# Nanobody designs against a dihydroneopterin aldolase

The target is dihydroneopterin aldolase from Arenicella, an enzyme of folate biosynthesis.

Target sequence: MDLIYLNGLELKCTIGVWDWEQAIQQTLHADVQVGTNTSLPAKTDDLADAVDYHKMTVRLQEVAKAQNYALLETLAEKIADCVLTEFATDYVKIKLDKGAAVKGVRHVGVIIERKSAHR

Starting binder, a 124-residue nanobody: DVQLVESGGGLVQPGGSLRLSCAYSGSISSILFIDWYRQAPGKERELVAGIAHAALFDADSTNYADSVKGRFTISRDSAKNTVYLQMNSLKPEDTAVYYCNAKTRRDDYHYSYWGQGTQVTVSS

Here is the predicted structure of the unmutated complex.
């Protein structure tokens, strides 16, 4: 299985369990790996045959802004659903990084790996 | 498995209102989110609104397509296992078949379940 990836994707969102977090917009960073087969687009050299990572960037930023989130896990599941539903893939791995959101921790985040049960 | 049944579609004049219902059943504890989609003739199916329970807020978290913000409201009655879409200030552009969709998770797999759809027609 080949992978297309977005590393360091900035997501602006309202996220967190505290009242002050719900009153502001934060920037998270996402690393997203998307399962694909690169053989067809490598033969055709045609964007229509490849994973459109420009469109994916826009869609994931929209998902992050579309609602208020409490947990990183919830946002991660929404990102996974967007990728698996709107892009021609059955596999996604997502790391969300909230930075130094916890005193004494330089980076806190979540990593999920999800598959689509098409068949 | 999750089953979804939509109802509440019909013919309405521009500026009118309808409330759609989506009754869900089955393995409901596995549901991540419930969304409303719509598909107009000759168009791709598009997301309209979505809802998920945010237990830490003791409230539902909602999202809307830009084209329906301020006019449509999604809500949930967990006691009745039903999600509603209140559609106000309806326009001819809202004419479509409206589908309810549930996304579930088991282990590392996402599953998607669809209702049969309900027709909404906005016409003078």
């Amino acid at each position: 299985m080949d992978l297309i990836y977005l590393n360091g994707l900035e997501l602006k969102c309202t996220i967190g369990v505290w009242d002050w977090e719900q009153a502001i917009q934060q920037t998270l960073h996402a690393d997203v790996q998307v399962g694909t087969n690169t053989s067809l687009p490598a033969k055709t050299d045609d964007l229509a045959d490849a994973v459109d990572y420009h469109k994916m960037t826009v869609r994931l930023q929209e998902v992050a802004k579309a609602q208020n989130y409490a947990l990183l896990e919830t946002l991660a599941e929404k990102i996974a659903d967007c990728v698996l539903t709107e892009f021609a893939t059955d596999y996604v791995k997502i790391k969300l990084d909230k930075g130094a959101a916890v005193k004494g921790v330089r980076h806190v985040g979540v990593i999920i790996e999800r598959k689509s049960a098409h068949r | 498995d999750v089953q979804l049944v939509e109802s509440g579609g019909g013919l309405v004049q521009p500026g009118g209102s309808l409330r759609l219902s989506c009754a869900y059943s089955g393995s409901i504890s596995s549901i991540l989110f419930i969304d409303w989609y719509r598909q107009a003739p000759g168009k791709e199916r598009e997301l309209v609104a979505g809802i998920a329970h945010a237990a830490l807020f003791d409230a539902d978290s909602t999202n809307y397509a830009d084209s329906v913000k301020g006019r449509f409201t999604i809500s949930r009655d967990s006691a009745k296992n039903t999600v509603y879409l209140q559609m106000n200030s309806l326009k001819p552009e809202d004419t479509a078949v409206y589908y309810c969709n549930a996304k579930t998770r088991r282990d590392d797999y996402h599953y998607s379940y669809w209702g049969q759809g309900t027709q909404v027609t906005v016409s003078s």

The site spans a target helix carrying Glu77, Lys78, Asp81, Leu84 and Thr85, a strand running from Glu113 to Ala117, and loops bearing Val17 and Ala70. Numbering is sequential along each chain and follows no antibody scheme.

Every binding verdict here, like every structure, comes from prediction rather than measurement. Each design is compared with the parent, the best binder so far. Mutated residues always belong to the binder, and the residues they touch belong to the target.

## Design 1

The mutations are phenylalanine 33 to tyrosine, aspartate 35 to tyrosine, leucine 56 to methionine and arginine 105 to threonine. In CDR1, Phe33 rests on Glu77, Lys78 and Asp81, and Asp35 forms a salt bridge with Lys78. In CDR2, Leu56 touches Val17 and Ala70, and in CDR3, Arg105 pairs with Glu77.

Honestly, the mutant looks like a large step backward in predicted binding. It has no reliable placement on the target. Removing both salt bridges may contribute, but no mutation can be singled out.

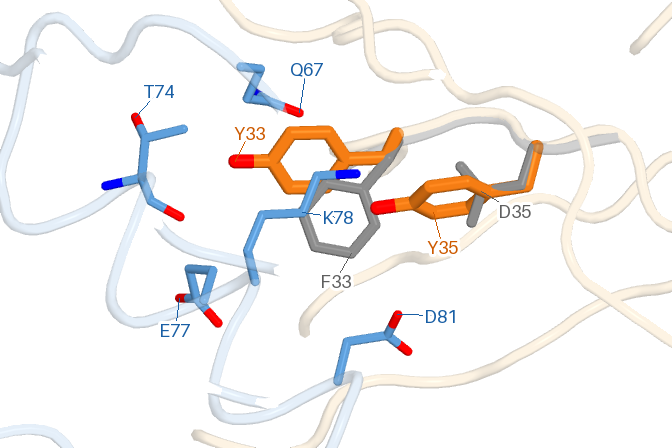
Phenylalanine 33 and aspartate 35 to tyrosine, overlaid on the parent's pose, with old side chains gray, new ones orange and target residues, including Glu77, Lys78 and Asp81, blue. In every panel, a dashed line is a polar contact in that particular model; the text counts only contacts that most of the models share.

## Design 2

This design changes arginine 105 to leucine, arginine 106 to glutamate, aspartate 107 to glycine and aspartate 108 to asparagine, all in CDR3. Arg105 pairs with Glu77 but lies against the like-charged Arg114, which Asp107 grazes and Asp108 holds in a salt bridge. Arg106 has no lasting contact.

Introducing these mutations increases predicted affinity, and this design becomes the parent. Leu105 lies against Arg114, and Asn108 retains a backbone hydrogen bond to Lys115. Both salt bridges are gone, so relief of the repulsion between arginines may outweigh their loss, though the gain belongs to the whole set.

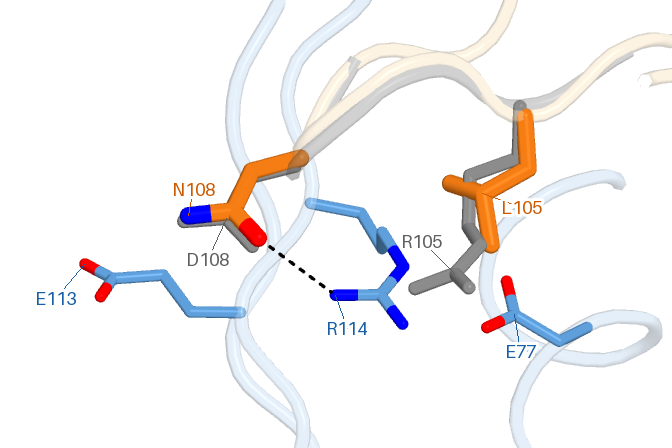
Aspartate 108 to asparagine and arginine 105 to leucine, with target Glu77, Glu113 and Arg114.

## Design 3

The mutations are phenylalanine 33 to leucine, phenylalanine 57 to histidine, tyrosine 109 to phenylalanine and tyrosine 111 to leucine. Phe33 touches Lys78 and Asp81, and Phe57 in CDR2 touches Gln22 and Ala70. Both CDR3 tyrosines meet Ala117, with Tyr109 also against Lys115.

Relative to the parent, this design is predicted to bind far worse. Its position is unresolved, perhaps because aromatic contacts change in all three loops at once.

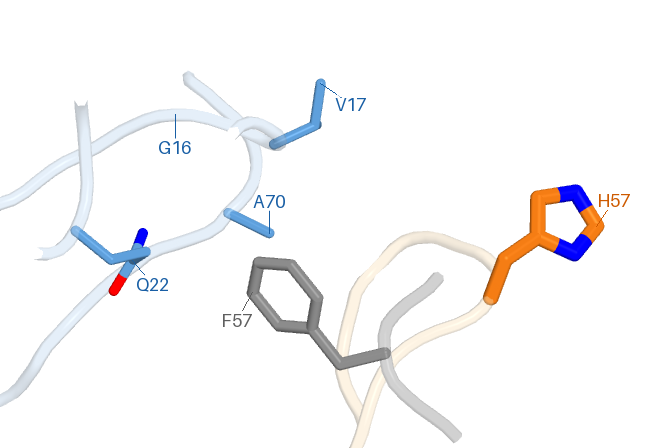
Phenylalanine 57 to histidine, overlaid on the parent's pose near target Val17, Gln22 and Ala70.

## Design 4

This design changes leucine 56 to isoleucine, phenylalanine 57 to tyrosine, asparagine 108 to phenylalanine and tyrosine 111 to asparagine. The CDR2 pair covers Val17, Gln22 and Ala70, the Asn108 backbone bonds to Lys115, and Tyr111 touches Ala117.

Variant versus parent in predicted binding: a large advantage to the parent. No trustworthy complex emerges to show why.

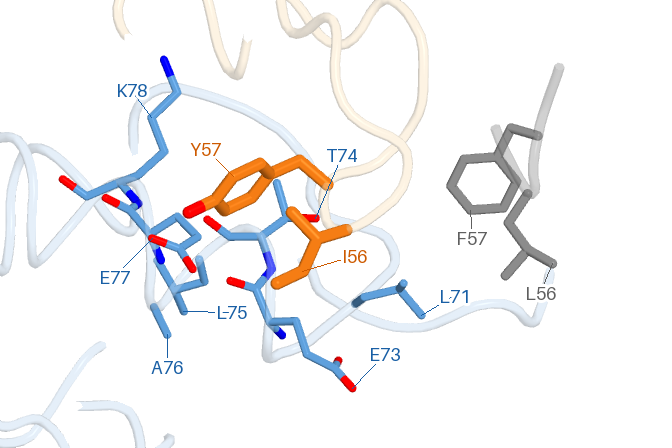
Phenylalanine 57 to tyrosine and leucine 56 to isoleucine, overlaid on the parent's pose, with target Leu71, Thr74 and Glu77.

## Design 5

The mutations are phenylalanine 33 to tyrosine, phenylalanine 57 to methionine, leucine 105 to phenylalanine and histidine 110 to phenylalanine. Phe33 sits on the helix, Phe57 on Gln22 and Ala70, and Leu105 on Arg114. His110 lies between helix and strand, hydrogen bonding to Glu77.

Bearing these substitutions, the binder is expected to bind much less strongly. Its placement is uncertain, so crowding by the new rings near Arg114 is only a guess.

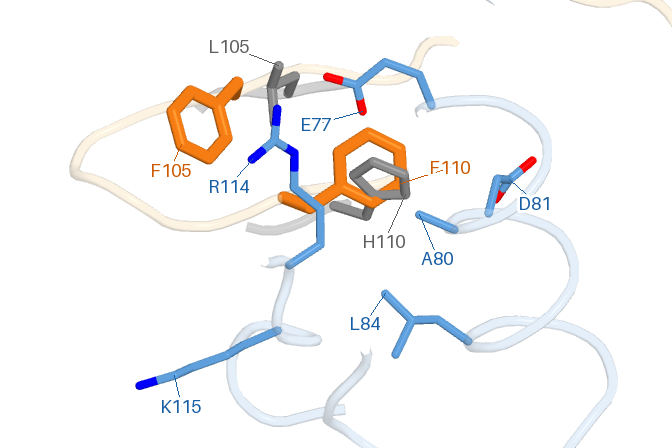
Histidine 110 and leucine 105 to phenylalanine, with target Glu77, Leu84 and Arg114.

## Design 6

This design changes phenylalanine 57 to isoleucine, asparagine 108 to aspartate, tyrosine 109 to glutamate and histidine 110 to leucine. Phe57 touches Gln22 and Ala70, while the other three follow the target strand at Lys115 and Ala117.

The mutant looks like a major setback in the prediction, with no dependable pose. Adjacent acidic residues may disturb the pairing with the strand, but their effect is not isolated.

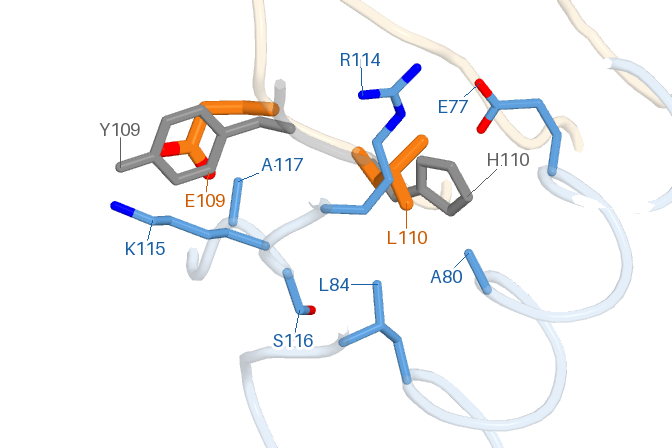
Histidine 110 to leucine and tyrosine 109 to glutamate, overlaid on the parent's pose near target Leu84, Lys115 and Ala117.

## Design 7

The only mutation is tyrosine 109 to glutamate. The parent's ring lies against Lys115 and Ala117.

Introducing glutamate sharply decreases predicted affinity and leaves the binder without a clear position. Although an acid could in principle pair with Lys115, this spot seems to need the broad packing surface of a ring. This mutation could be enough to explain design 6.

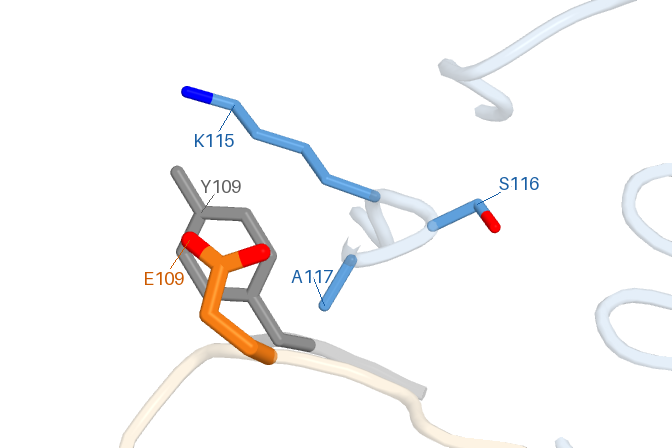
Tyrosine 109 to glutamate, overlaid on the parent's pose beside target Lys115, Ser116 and Ala117.

## Design 8

The mutations are leucine 32 to isoleucine, phenylalanine 33 to leucine, leucine 56 to tyrosine and leucine 105 to glycine. Leu32 touches Glu77, Phe33 meets Lys78 and Asp81, Leu56 covers Val17 and Ala70, and Leu105 rests on Arg114.

Relative to the parent, modelled binding is far worse, and no convincing pose appears. Glycine removes the side chain facing Arg114 and may loosen CDR3, though any of these changes could matter.

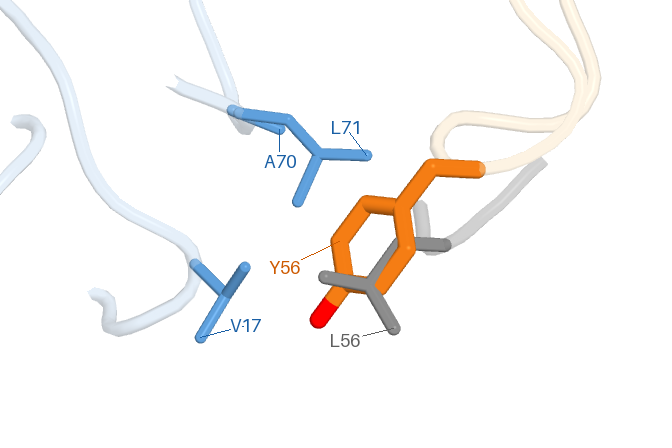
Leucine 56 to tyrosine, with target Val17, Ala70 and Leu71.

## Design 9

Phenylalanine 33, phenylalanine 57 and tyrosine 109 all change to leucine, and tyrosine 113 to arginine. The first three touch the helix, the Ala70 region and the strand, respectively. Tyr113 has no consistent partner.

Variant versus parent in computed binding: the parent, by a wide margin. The complex is poorly defined, possibly because leucines cannot replace the flat faces of these rings.

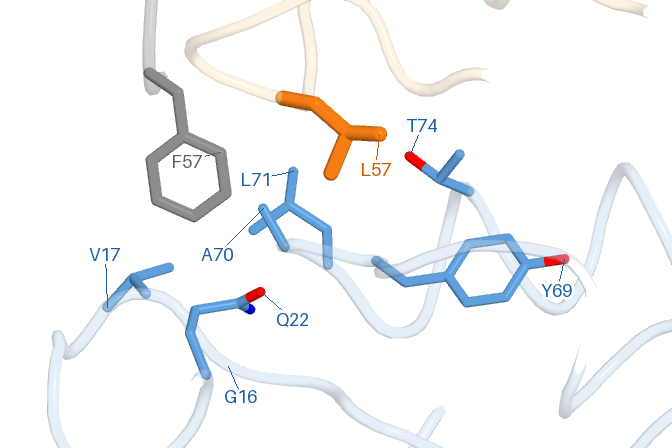
Phenylalanine 57 to leucine, overlaid on the parent's pose near target Val17, Gln22 and Ala70.

## Design 10

The mutations are phenylalanine 57 to valine, leucine 105 to aspartate, histidine 110 to arginine and tyrosine 113 to glutamate. Phe57 meets Gln22 and Ala70, Leu105 and His110 share Arg114, and His110 also reaches the helix. Tyr113 lacks a steady contact.

With these substitutions, the binder is predicted to bind much more weakly and has no settled pose. Arginine at 110 might repel Arg114, but the other changes confound that reading.

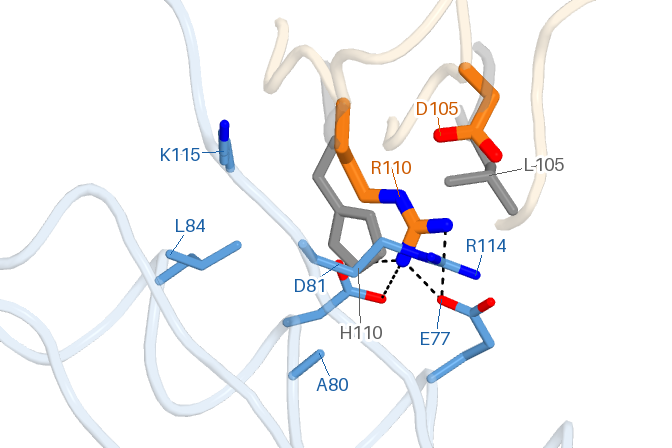
Histidine 110 to arginine and leucine 105 to aspartate, with target Glu77, Asp81 and Arg114.

## Design 11

The only mutation is histidine 110 to leucine. His110 hydrogen bonds to Glu77 and touches Ala80, Asp81, Leu84 and Arg114, while its backbone pairs with Lys115 and Ala117.

Honestly, the mutant looks like an improvement in predicted binding, and it becomes the parent. Leu110 keeps only the backbone bonds and the contact with Leu84. Elsewhere, the binder's framework engages: its Tyr37 and Trp114 reach target Thr85, and its Glu44 forms a salt bridge with target Lys55. A nonpolar side chain probably suits Leu84 and may let the nanobody settle differently. In design 6, the accompanying mutations evidently mask this benefit.

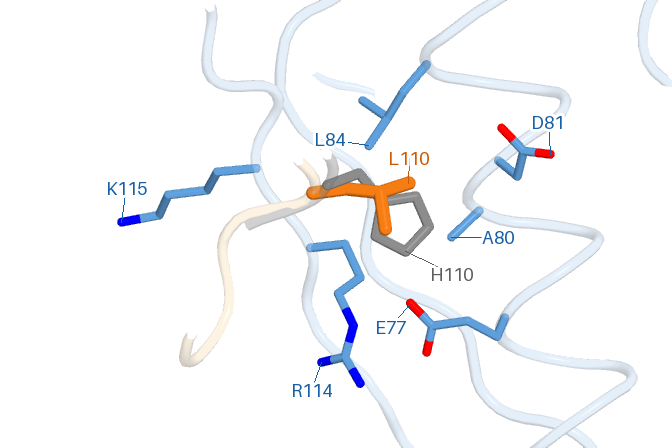
Histidine 110 to leucine, with target Glu77, Leu84 and Arg114.

## Design 12

This design changes leucine 32 to arginine, phenylalanine 57 to serine, lysine 103 to threonine and leucine 105 to lysine. Leu32 touches Glu77, Phe57 touches Ala70 and Leu105 touches Arg114. Lys103 forms a salt bridge with Asp81 and a hydrogen bond with Thr85.

Introducing these mutations greatly decreases predicted affinity. Arg32 and Ser57 hold no stable contacts, Thr103 hydrogen bonds to Asp81 without the charge pairing, and Lys105 reaches Glu77 but returns positive charge beside Arg114. Binder Leu110 also loses its backbone bond to Ala117. Together these costs seem to outweigh new hydrogen bonds to target Glu86 and Arg114.

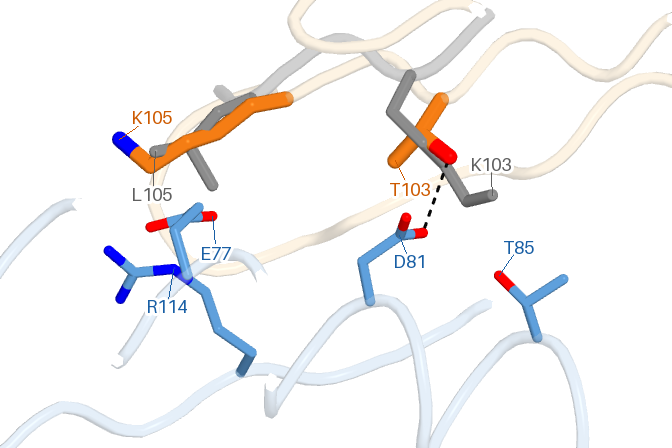
Lysine 103 to threonine and leucine 105 to lysine, with target Glu77, Asp81, Thr85 and Arg114.

## Design 13

The mutation is serine 112 to tyrosine, in CDR3. Ser112 only brushes Ala117.

Relative to the parent, this design is expected to bind far worse. Tyr112 reaches Leu84, Thr85, Ser116 and His118 and hydrogen bonds to Thr85, while binder Tyr109 loses Ala117. The added contacts do not explain the drop, though the bulky ring may shift CDR3 against the strand.

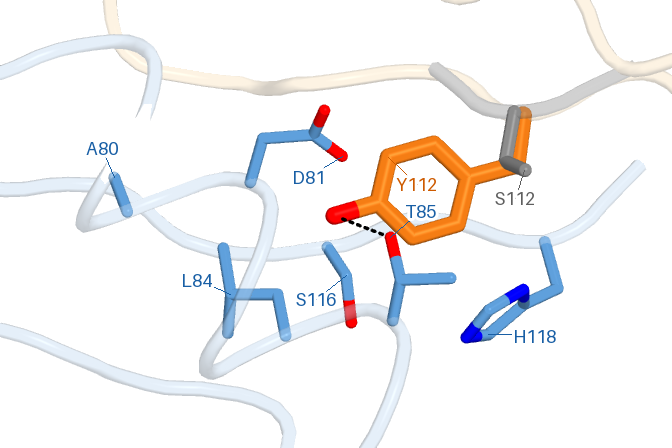
Serine 112 to tyrosine, with target Leu84, Thr85, Ser116 and His118.

## Design 14

The mutation is leucine 110 to asparagine. Leu110 touches Leu84, and its backbone pairs with Lys115 and Ala117.

Asparagine versus leucine in predicted binding: a large advantage to the parent. Asn110 keeps those contacts and adds Arg114. Since the side chains are similar in size, the likely cost is a polar amide placed against nonpolar Leu84.

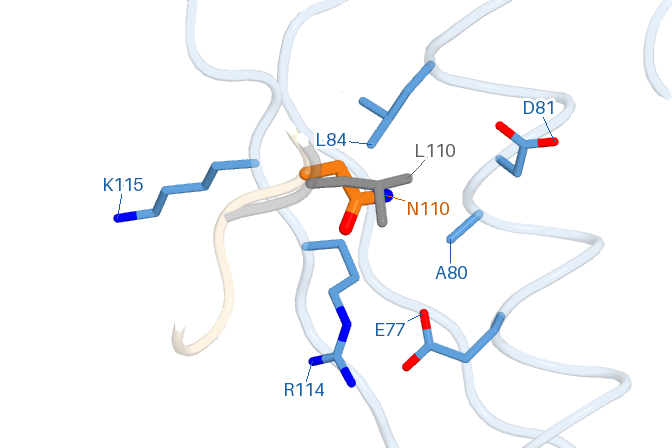
Leucine 110 to asparagine, with target Leu84, Arg114 and Lys115.

## Design 15

The mutation is leucine 105 to histidine. Leu105 lies against Arg114.

Bearing histidine, the binder is predicted to bind less strongly. His105 only skims Glu77 and Arg114, and binder Asp66 now sits near the like-charged target Glu62. Poorer packing is a plausible cause, perhaps compounded by that repulsion.

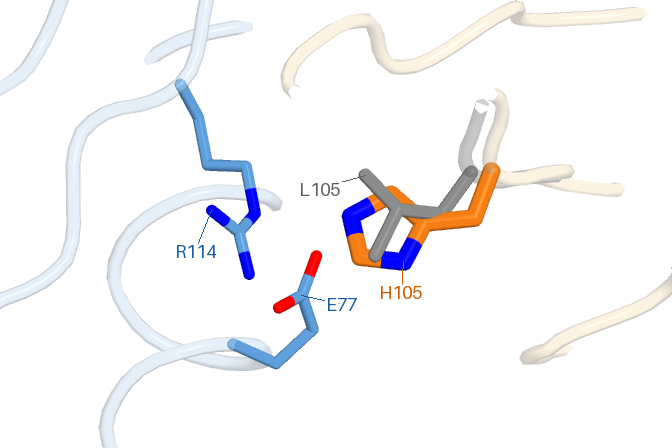
Leucine 105 to histidine, with target Glu77 and Arg114.

## Design 16

The mutation is tyrosine 111 to methionine. Tyr111 rests on Ala117.

The mutant looks like a long step backward in modelled binding. Met111 touches Ala117 and Arg119, but neighbouring Leu110 loses its backbone bond to Ala117. The rigid ring may help keep CDR3 aligned with the strand.

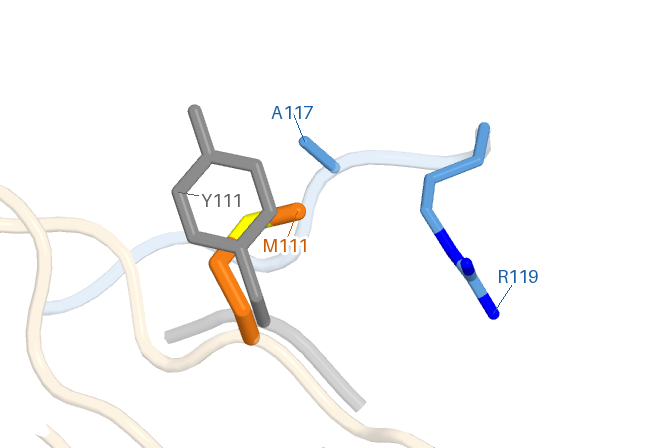
Tyrosine 111 to methionine, with target Ala117 and Arg119.

## Design 17

The mutations are leucine 32 to alanine, aspartate 35 to alanine, leucine 56 to asparagine and tyrosine 109 to asparagine. Leu32 touches Glu77, Asp35 pairs with Lys78, Leu56 meets Val17, and Tyr109 covers Lys115 and Ala117.

Introducing this set steeply lowers computed affinity, and no reliable complex results. Losing a salt bridge along with packing surface in every loop is a likely reason.

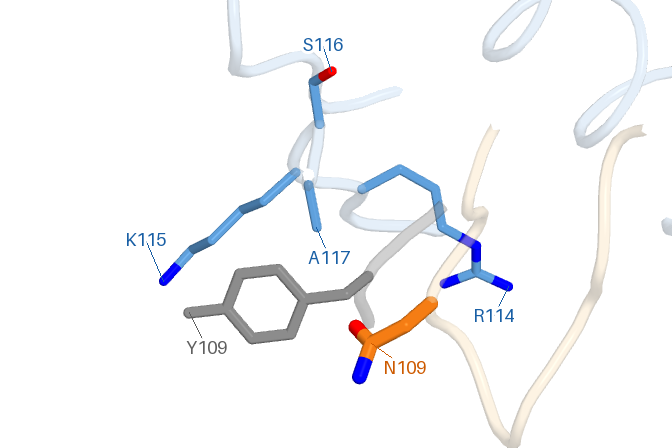
Tyrosine 109 to asparagine, overlaid on the parent's pose beside target Lys115 and Ala117.

## Design 18

This design changes phenylalanine 33 to glutamate, lysine 103 to leucine, leucine 110 to tryptophan and tyrosine 111 to lysine. Phe33 covers Glu77, Lys78 and Asp81, Lys103 bonds to Asp81 and Thr85, Leu110 touches Leu84, and Tyr111 touches Ala117.

Relative to the parent, predicted binding is far worse, and the pose is undetermined. Adding an acid while removing a base near Asp81 is probably unfavorable, and tryptophan may be too large, but neither effect is tested alone.

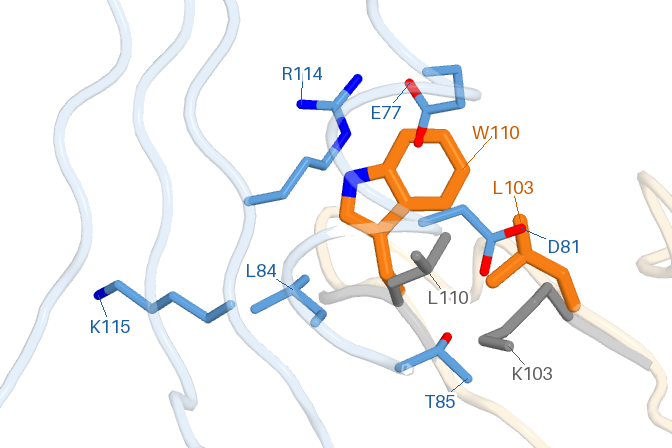
Leucine 110 to tryptophan and lysine 103 to leucine, overlaid on the parent's pose near target Asp81, Leu84 and Thr85.

## The resulting binder

Design 11 is the best overall, carrying the four mutations of design 2 plus histidine 110 to leucine. It is predicted to bind far better than the starting nanobody, with moderate confidence in the modelled interface.

Final sequence: DVQLVESGGGLVQPGGSLRLSCAYSGSISSILFIDWYRQAPGKERELVAGIAHAALFDADSTNYADSVKGRFTISRDSAKNTVYLQMNSLKPEDTAVYYCNAKTLEGNYLYSYWGQGTQVTVSS

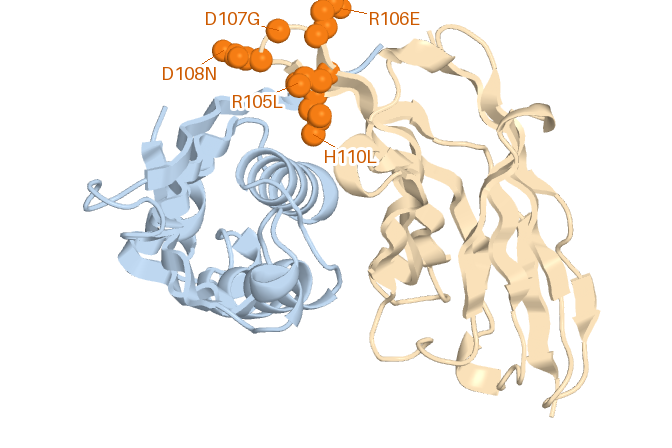
The whole final complex, with the target pale blue, the binder pale orange and side chains that differ from the start as orange spheres.

## What this target wants

The predictions favor a CDR3 whose backbone, at binder positions 108 and 110, pairs with the target strand at Lys115 and Ala117. Single mutations give the firmest guidance on side chains. Leucine at 110, against target Leu84, is preferred to histidine or asparagine, and leucine at 105, against target Arg114, is preferred to histidine. Tyrosine does far better than glutamate at 109 or methionine at 111, and a small serine far better than tyrosine at 112.

The favored model also matches the helix's charges, pairing binder Lys103 with target Asp81 and binder Asp35 with target Lys78. The binder's nonpolar Leu32 and Phe33 cover that helix, its Leu56 and Phe57 meet target Val17 and Ala70, and its framework adds support. These six loop positions change only in combinations, so their individual importance is less certain.

The predictions argue against polar side chains at 110, bulk at 112, loss of the rings at 109 and 111 and, more tentatively, positive charge beside target Arg114. They favor well-fitted nonpolar packing and intact backbone pairing over simply adding contacts.